# Mutating a nanobody against a Chloroflexota peptidase A2 domain

The surface this nanobody covers is a short helix, flanked by a strand and its adjoining loop on one side and a charged loop on the other. It belongs to a peptidase A2 domain-containing protein from Chloroflexota. All structures and binding outcomes here come from prediction, not from measurement.

Target sequence: MSVTFAYDATYPGPALPVLEFIIAATDAEQAQTVVGLVDSGADGTLIPAAILHAIGARKIDEAWARTVSGERYPVSIFVVTLTIGDYTLPDVELLANDRTDEIIVGRDVLNQLIVTLNGPAALLEVSA

Starting nanobody: EVQLVESGGGLVQAGGSLRLSCVASGITISNDILAWYRQPPGNERDWVATILYERISYADSVKGRFTVSRDNAKNTLYLQMNSLEPEDTATYYCWDAKANIWGQGTLVTVSS

This is the structural model for those sequences.
Amino acid sequence: MSVTFAYDATYPGPALPVLEFIIAATDAEQAQTVVGLVDSGADGTLIPAAILHAIGARKIDEAWARTVSGERYPVSIFVVTLTIGDYTLPDVELLANDRTDEIIVGRDVLNQLIVTLNGPAALLEVSA
Amino acid sequence: EVQLVESGGGLVQAGGSLRLSCVASGITISNDILAWYRQPPGNERDWVATILYERISYADSVKGRFTVSRDNAKNTLYLQMNSLEPEDTATYYCWDAKANIWGQGTLVTVSS
Repeated sequence: MSVTFAYDATYPGPALPVLEFIIAATDAEQAQTVVGLVDSGADGTLIPAAILHAIGARKIDEAWARTVSGERYPVSIFVVTLTIGDYTLPDVELLANDRTDEIIVGRDVLNQLIVTLNGPAALLEVSA
Repeated sequence: EVQLVESGGGLVQAGGSLRLSCVASGITISNDILAWYRQPPGNERDWVATILYERISYADSVKGRFTVSRDNAKNTLYLQMNSLEPEDTATYYCWDAKANIWGQGTLVTVSS
């Protein structure tokens, strides 16, 4: 089975490949549907801390990240469940983004899926 | 057609208070994750607080001084800022996570 998402054409540059997913804490009582940029250049998935705090996601660790200027800063690692169409990824460990609203779906998630970028149709398909 | 509009910013002396408003139109915000962010001059945007239903969380730097509330009848998010310090000087933005939209921001200047 597959699910299809339209690119984000509201971006002022070339339309962005995005996917919609549900993010939830372990108990799933407080979940949110969000839209994230599909970024195969990103090692890990980034979720704004505002979202992670709001759904009550459990913090499990800390790590170091770098700004574009090279300064290091601590980031928190949270555990969540992600649902993309009918595909559920339990126990995803992802980085909190305290700085911006960016929702980035990186290779930690993408490598668990078959993702097709159909540029001429401006559609992204998830199968697997 | 979907907008968030912040207001209530201004100049205030240290130790003072301000209440910011964020009025939503084109969407109903009662069930969304909403957040306040701030961007100090020349710096990156920082998370301040978030609300989802009854769950409210604050950045450590503002705990005990800032309070988030929501009026669903007015489709409005509030930020009550007390005991303001010069370090609180920033443009304050509201954000709706589901729609992934920002307001235009409202400037708060805290003088010493």

Numbering is sequential along each chain, with no antibody scheme. The target helix, around A50 to I55, meets binder I33 in CDR1, T50, L52, R55 and S57 in CDR2, W95 and A97 in CDR3, and framework Y37 and W47. The backbone of binder I33 hydrogen-bonds to target Q32 on the strand. At the charged loop, binder E44 forms a salt bridge with target R99, and W102 hydrogen-bonds to target D101.

Each mutant is made from, and compared with, the incumbent: the best design so far.

## T50P+L52S+K98I

T50P+L52S+K98I ranks far lower than the start. Binder T50 hydrogen-bonds to the backbone of target A50, L52 rests on target A54, and K98 only grazes the strand. Proline lacks threonine's hydroxyl and serine offers little hydrophobic surface, but the mutant has no reliable pose to confirm either explanation.

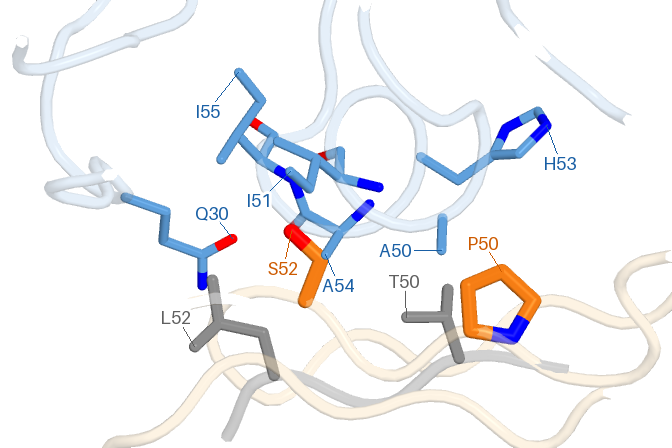
L52S and T50P overlaid on the incumbent's pose, with old side chains gray, new ones orange and target residues, including A50 and A54, blue. Only one of the repeated predictions is pictured each time, with dashes for its possible hydrogen bonds; the text goes by what most predictions agree on, which may be fewer bonds.

## T50I+R55P

With T50I+R55P, computed binding goes down sharply. Binder R55 hydrogen-bonds to target Q30 and the A54 backbone. Neither new side chain can donate a hydrogen bond, so CDR2 plausibly loses its polar grip on the helix, although the mutant cannot be placed with confidence.

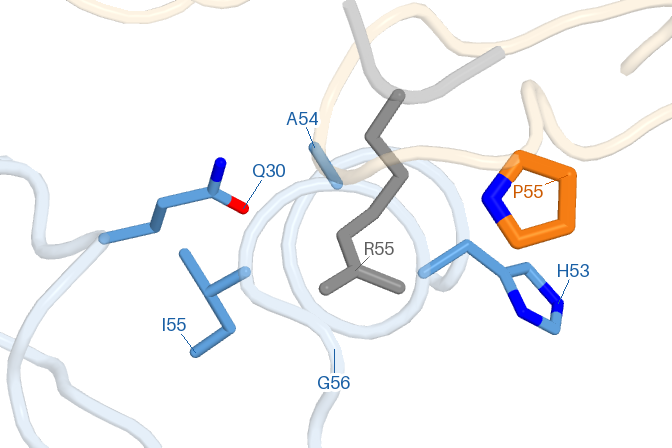
R55P overlaid on the incumbent's pose, near target Q30, A54 and G56.

## L52A+R55H

L52A+R55H is strongly disfavored by the calculation. Both original side chains lie against target A54, and shorter replacements may leave that end of the helix uncovered. No dependable complex emerges.

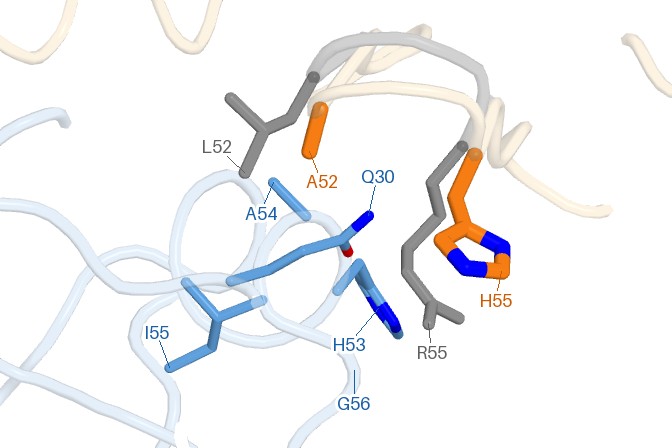
R55H and L52A superposed on the incumbent's pose around target A54.

## N31Q+W95F

N31Q+W95F is predicted to impair binding severely. Binder N31 merely brushes target Q32, whereas W95 spreads over target P48, A50, I51 and D101. The smaller ring is the likelier culprit, though the mutations are not separated and the new pose is uncertain.

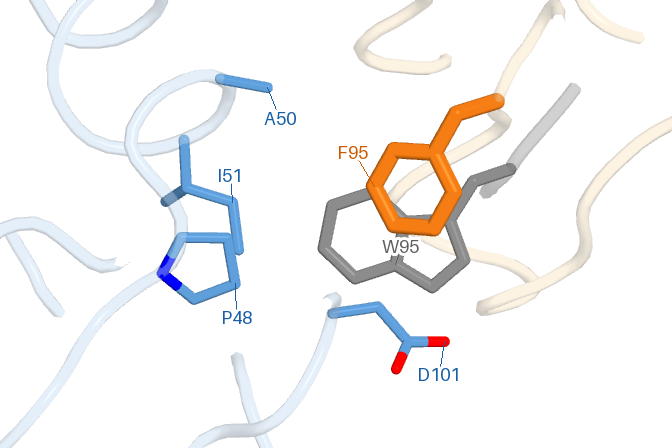
W95F with target P48, A50, I51 and D101.

## I33T+R55I+S57G

Computed binding falls steeply for I33T+R55I+S57G, and no clear pose is found. Threonine would bring a hydroxyl to where binder I33 meets the nonpolar target I51 and A54. The other mutations remove arginine's hydrogen-bonding group and the serine side chain beside target H53.

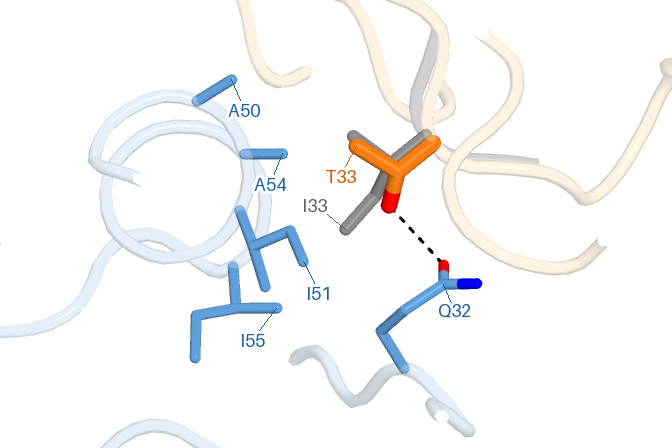
I33T with target Q32, I51 and A54.

## I33Y+T50D+N100G

I33Y+T50D+N100G ranks far below the incumbent. Its placement is unresolved, but tyrosine may be too large for the space beside target I51, and aspartate would put a charge against the helix. Binder N100 has only a glancing contact with target D101 to lose.

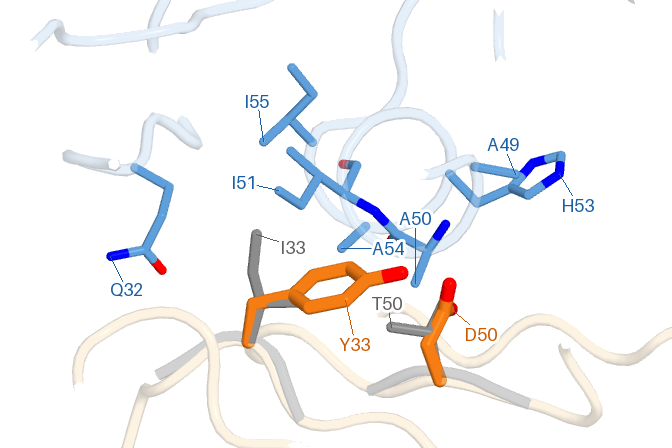
I33Y and T50D on the incumbent's pose, beside target Q32, A50 and I51.

## D32L+T50K

The calculation heavily disfavors D32L+T50K. Binder D32 hardly reaches target Q32, so suspicion falls on the long, charged lysine, replacing a threonine that sits against target A50 and A54. There is no trustworthy pose to check this against.

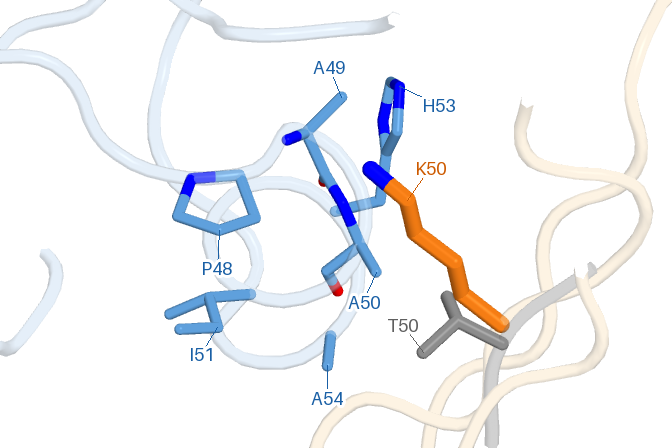
T50K overlaid on the incumbent's pose at target A50 and A54.

## D32G+R55L+W95Y

D32G+R55L+W95Y sends computed binding far down, leaving the docking uncertain. Leucine cannot reproduce arginine's hydrogen bonds, and tyrosine offers target P48 and I51 a smaller ring than tryptophan does. Glycine may also loosen CDR1.

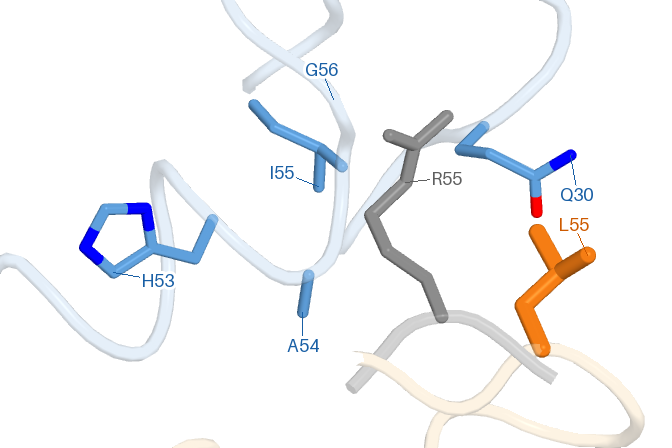
R55L with target Q30, A54 and G56.

## R55I+A97M

R55I+A97M is predicted to weaken binding greatly. Besides the loss of arginine's polar contacts, methionine may crowd the spot where the small binder A97 touches target I51. The new contacts cannot be read reliably.

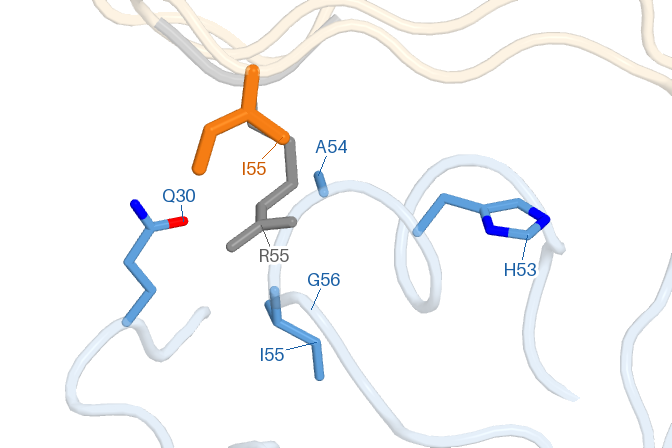
R55I beside target Q30, A54 and G56.

## I33V+Y53N

I33V+Y53N ranks higher and becomes the incumbent. Valine keeps the backbone hydrogen bond to target Q32 and the packing on Q32, I51 and A54. Binder Y53 has no stable contact, whereas N53 hydrogen-bonds to target Q30. Binder T50 also gains contact with target H53, and L52 with target Q30, suggesting that CDR2 seats more closely. Either mutation could be responsible.

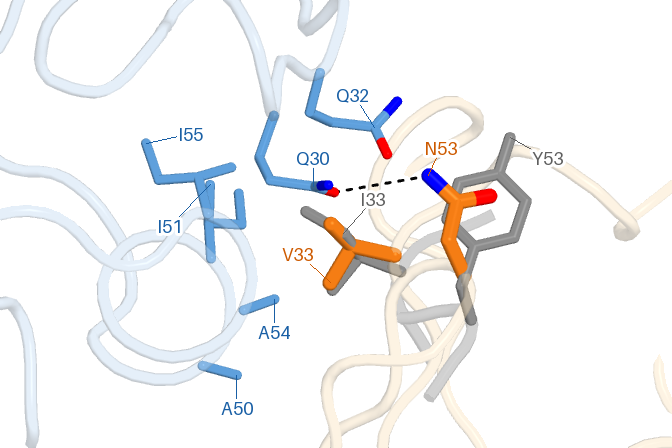
I33V and Y53N with target Q30, Q32, I51 and A54.

## V33A+N100H

Computed binding goes up with V33A+N100H, and both mutations are carried forward. Alanine holds on to target Q32 but gives up I51 and A54, and binder T50 loses target H53. In exchange, H100 packs against target D101 and hydrogen-bonds to its side chain and backbone, where asparagine only skims it. That polar anchor probably outweighs the lost packing.

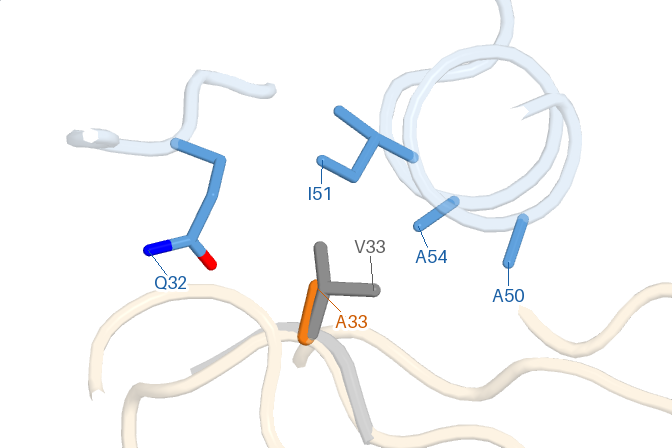
V33A with target Q32, I51 and A54.

## A33L+T50S+L52Y

A33L+T50S+L52Y ranks much lower and yields no convincing complex. In the incumbent, binder L52 fits against target Q30, A54 and I55, with A33 nearby on target Q32. Enlarging both may overfill this space, while serine keeps the hydroxyl of T50 but drops its methyl.

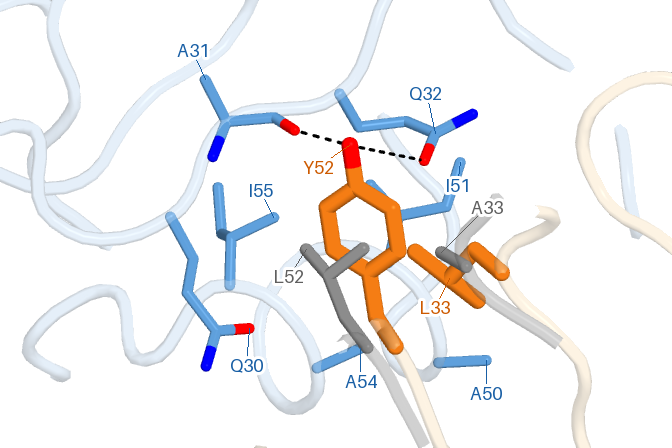
L52Y and A33L among target Q30, Q32, A54 and I55.

## D32N+T50I+R55T

D32N+T50I+R55T is predicted to impair binding substantially. Binder I50 packs against target A50 and A54 but lacks threonine's hydrogen bond. T55 trades arginine's packing on target A54 and G56 for a hydrogen bond to Q30, and binder S57 loses its bond to the target H53 backbone. Binder position 32 stays peripheral, so a looser hold on the helix is the likely cost.

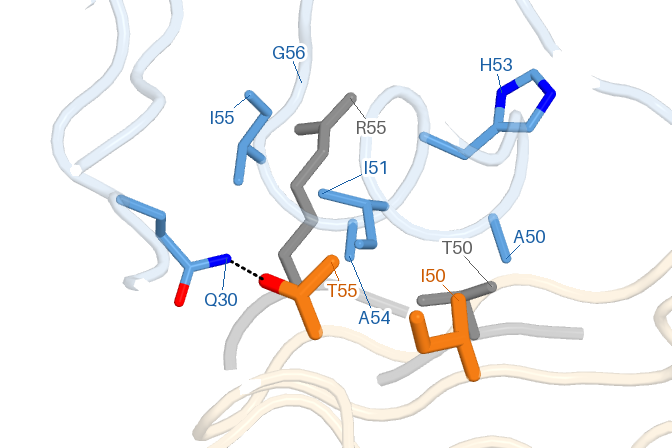
R55T and T50I with target Q30, A50, A54 and G56.

## L52R+N53G

For L52R+N53G, computed binding drops a long way, and the pose is unsettled. Arginine would carry charge to leucine's seat on target A54 and I55, while glycine removes the side chain that hydrogen-bonds to target Q30.

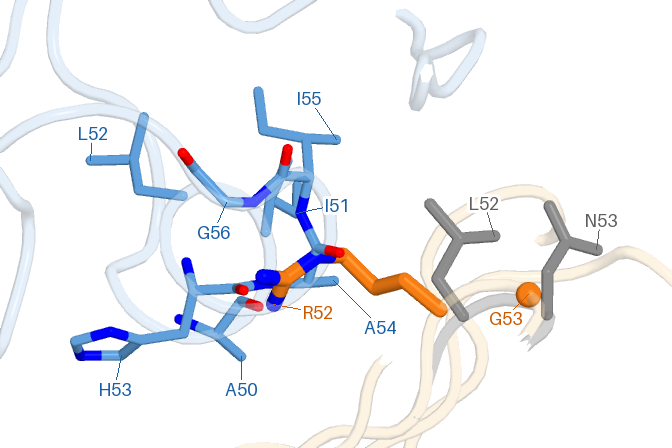
L52R and N53G on the incumbent's pose, near target H53, A54 and I55.

## R55N+S57G

R55N+S57G ranks about level with the incumbent, which stays. Binder N55 replaces arginine's packing with a hydrogen bond to the target A54 backbone. G57 loses serine's bond to target H53, though binder T50 regains contact there. Gains and losses may cancel, and arginine itself appears dispensable.

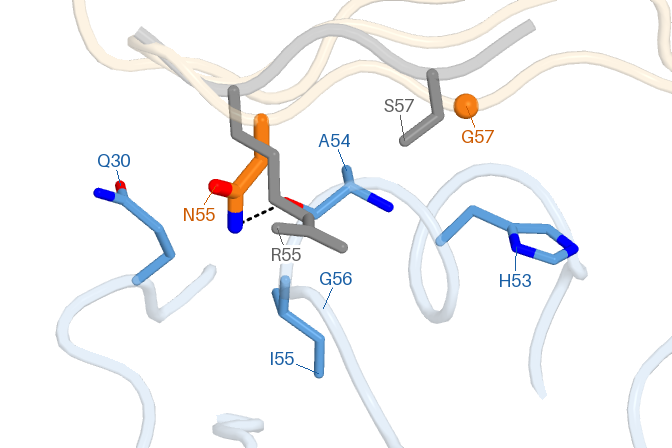
R55N and S57G with target H53, A54 and G56.

## A33V+T50A+R55N

A33V+T50A+R55N is favored by the calculation and takes over as incumbent. Valine restores packing on target I51 and A54. Binder A50 gives up threonine's hydrogen bond and its contact with target A54, and rests on target A50 instead. N55 again bonds to the target A54 backbone, now with binder S57 retained. The credit cannot be divided, but the hydroxyl at binder position 50 is evidently not essential.

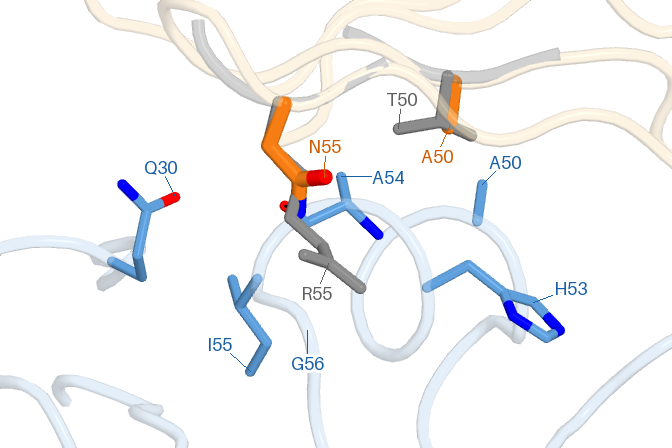
R55N and T50A with target A50, H53 and A54.

## A50D+N55T+W95F

A50D+N55T+W95F ranks far lower, with no credible pose. Aspartate would press a charge against target A50, threonine may not reach the target A54 backbone, and phenylalanine would cover less of target P48, I51 and D101. Any of these could contribute.

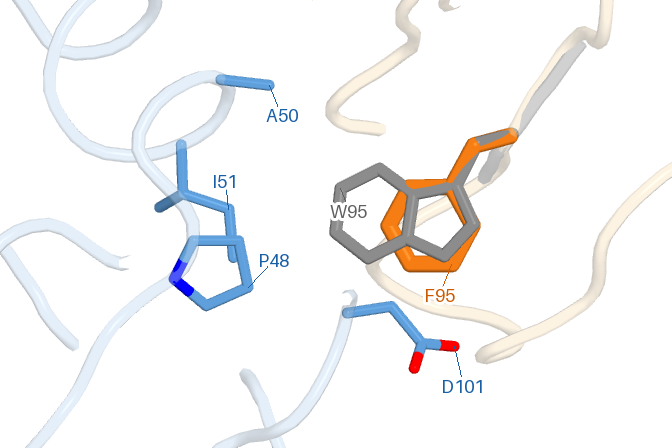
W95F superposed on the incumbent's pose, with target P48, I51 and D101.

## L52F+N55F

The calculation strongly disfavors L52F+N55F. Binder F52 keeps leucine's partners and adds target A31 and Q32, while W95 picks up target A50. F55 lies against target Q30, and the bond to the A54 backbone is gone. The extra packing does not pay, perhaps because of that lost bond or the bulk of the rings.

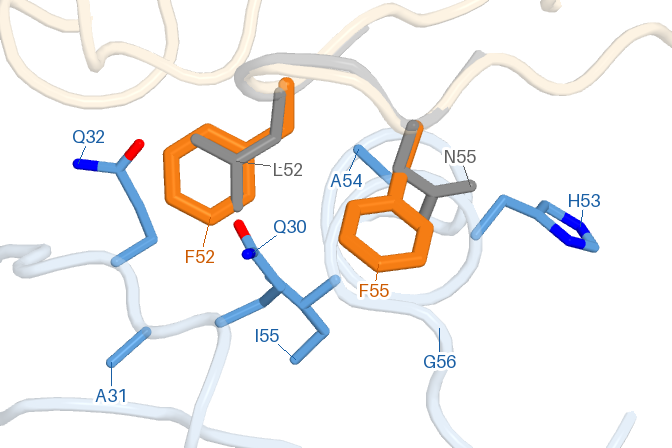
L52F and N55F with target Q30, A31, Q32 and A54.

## L52I+N55T+S57T

Computed binding goes down markedly with L52I+N55T+S57T. Binder I52 loses target I55, T55 bonds to target Q30 instead of the A54 backbone, and T57 touches target H53 without serine's hydrogen bond. Binder W95 gains target A50, but these β-branched side chains, taken together, seem to fit the helix end poorly.

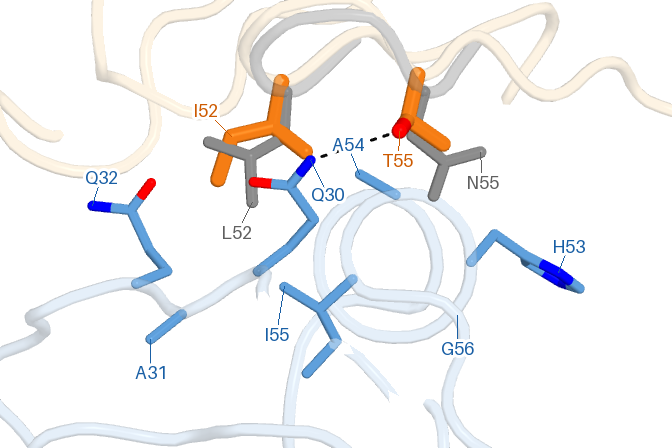
L52I and N55T with target Q30, A54 and I55.

## The final design and what the target wants

The best design is I33V+T50A+Y53N+R55N+N100H, which ranks far higher than the start and has a confidently predicted interface.

Final sequence: EVQLVESGGGLVQAGGSLRLSCVASGITISNDVLAWYRQPPGNERDWVAAILNENISYADSVKGRFTVSRDNAKNTLYLQMNSLEPEDTATYYCWDAKAHIWGQGTLVTVSS

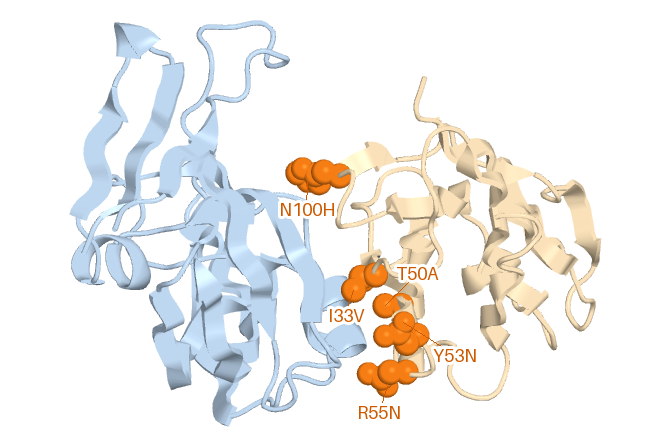
The final complex, target pale blue and binder pale orange, with side chains that differ from the start as orange spheres.

The predictions favor compact nonpolar side chains against the helix: binder V33 on target I51 and A54, with its backbone bonded to Q32; binder A50 on target A50; L52 on target Q30, A54 and I55; and A97 on target Q32 and I51. Aromatics surround them, with binder W95 over target P48 and I51, Y37 on target A50 and W47 on target H53.

At the edges, the predictions favor well-placed hydrogen bonds: binder N55 and S57 to the backbone of target A54 and H53, and binder H100 and W102 to target D101. Binder N53 bonds to target Q30 when introduced, but is not among the final contacts.

The disfavored mutants suggest avoiding charge or extra bulk at binder positions 33, 50 and 52, a smaller ring at 95, and threonine or hydrophobic residues at 55. Since every mutation comes with others, these are trends across combinations rather than isolated effects.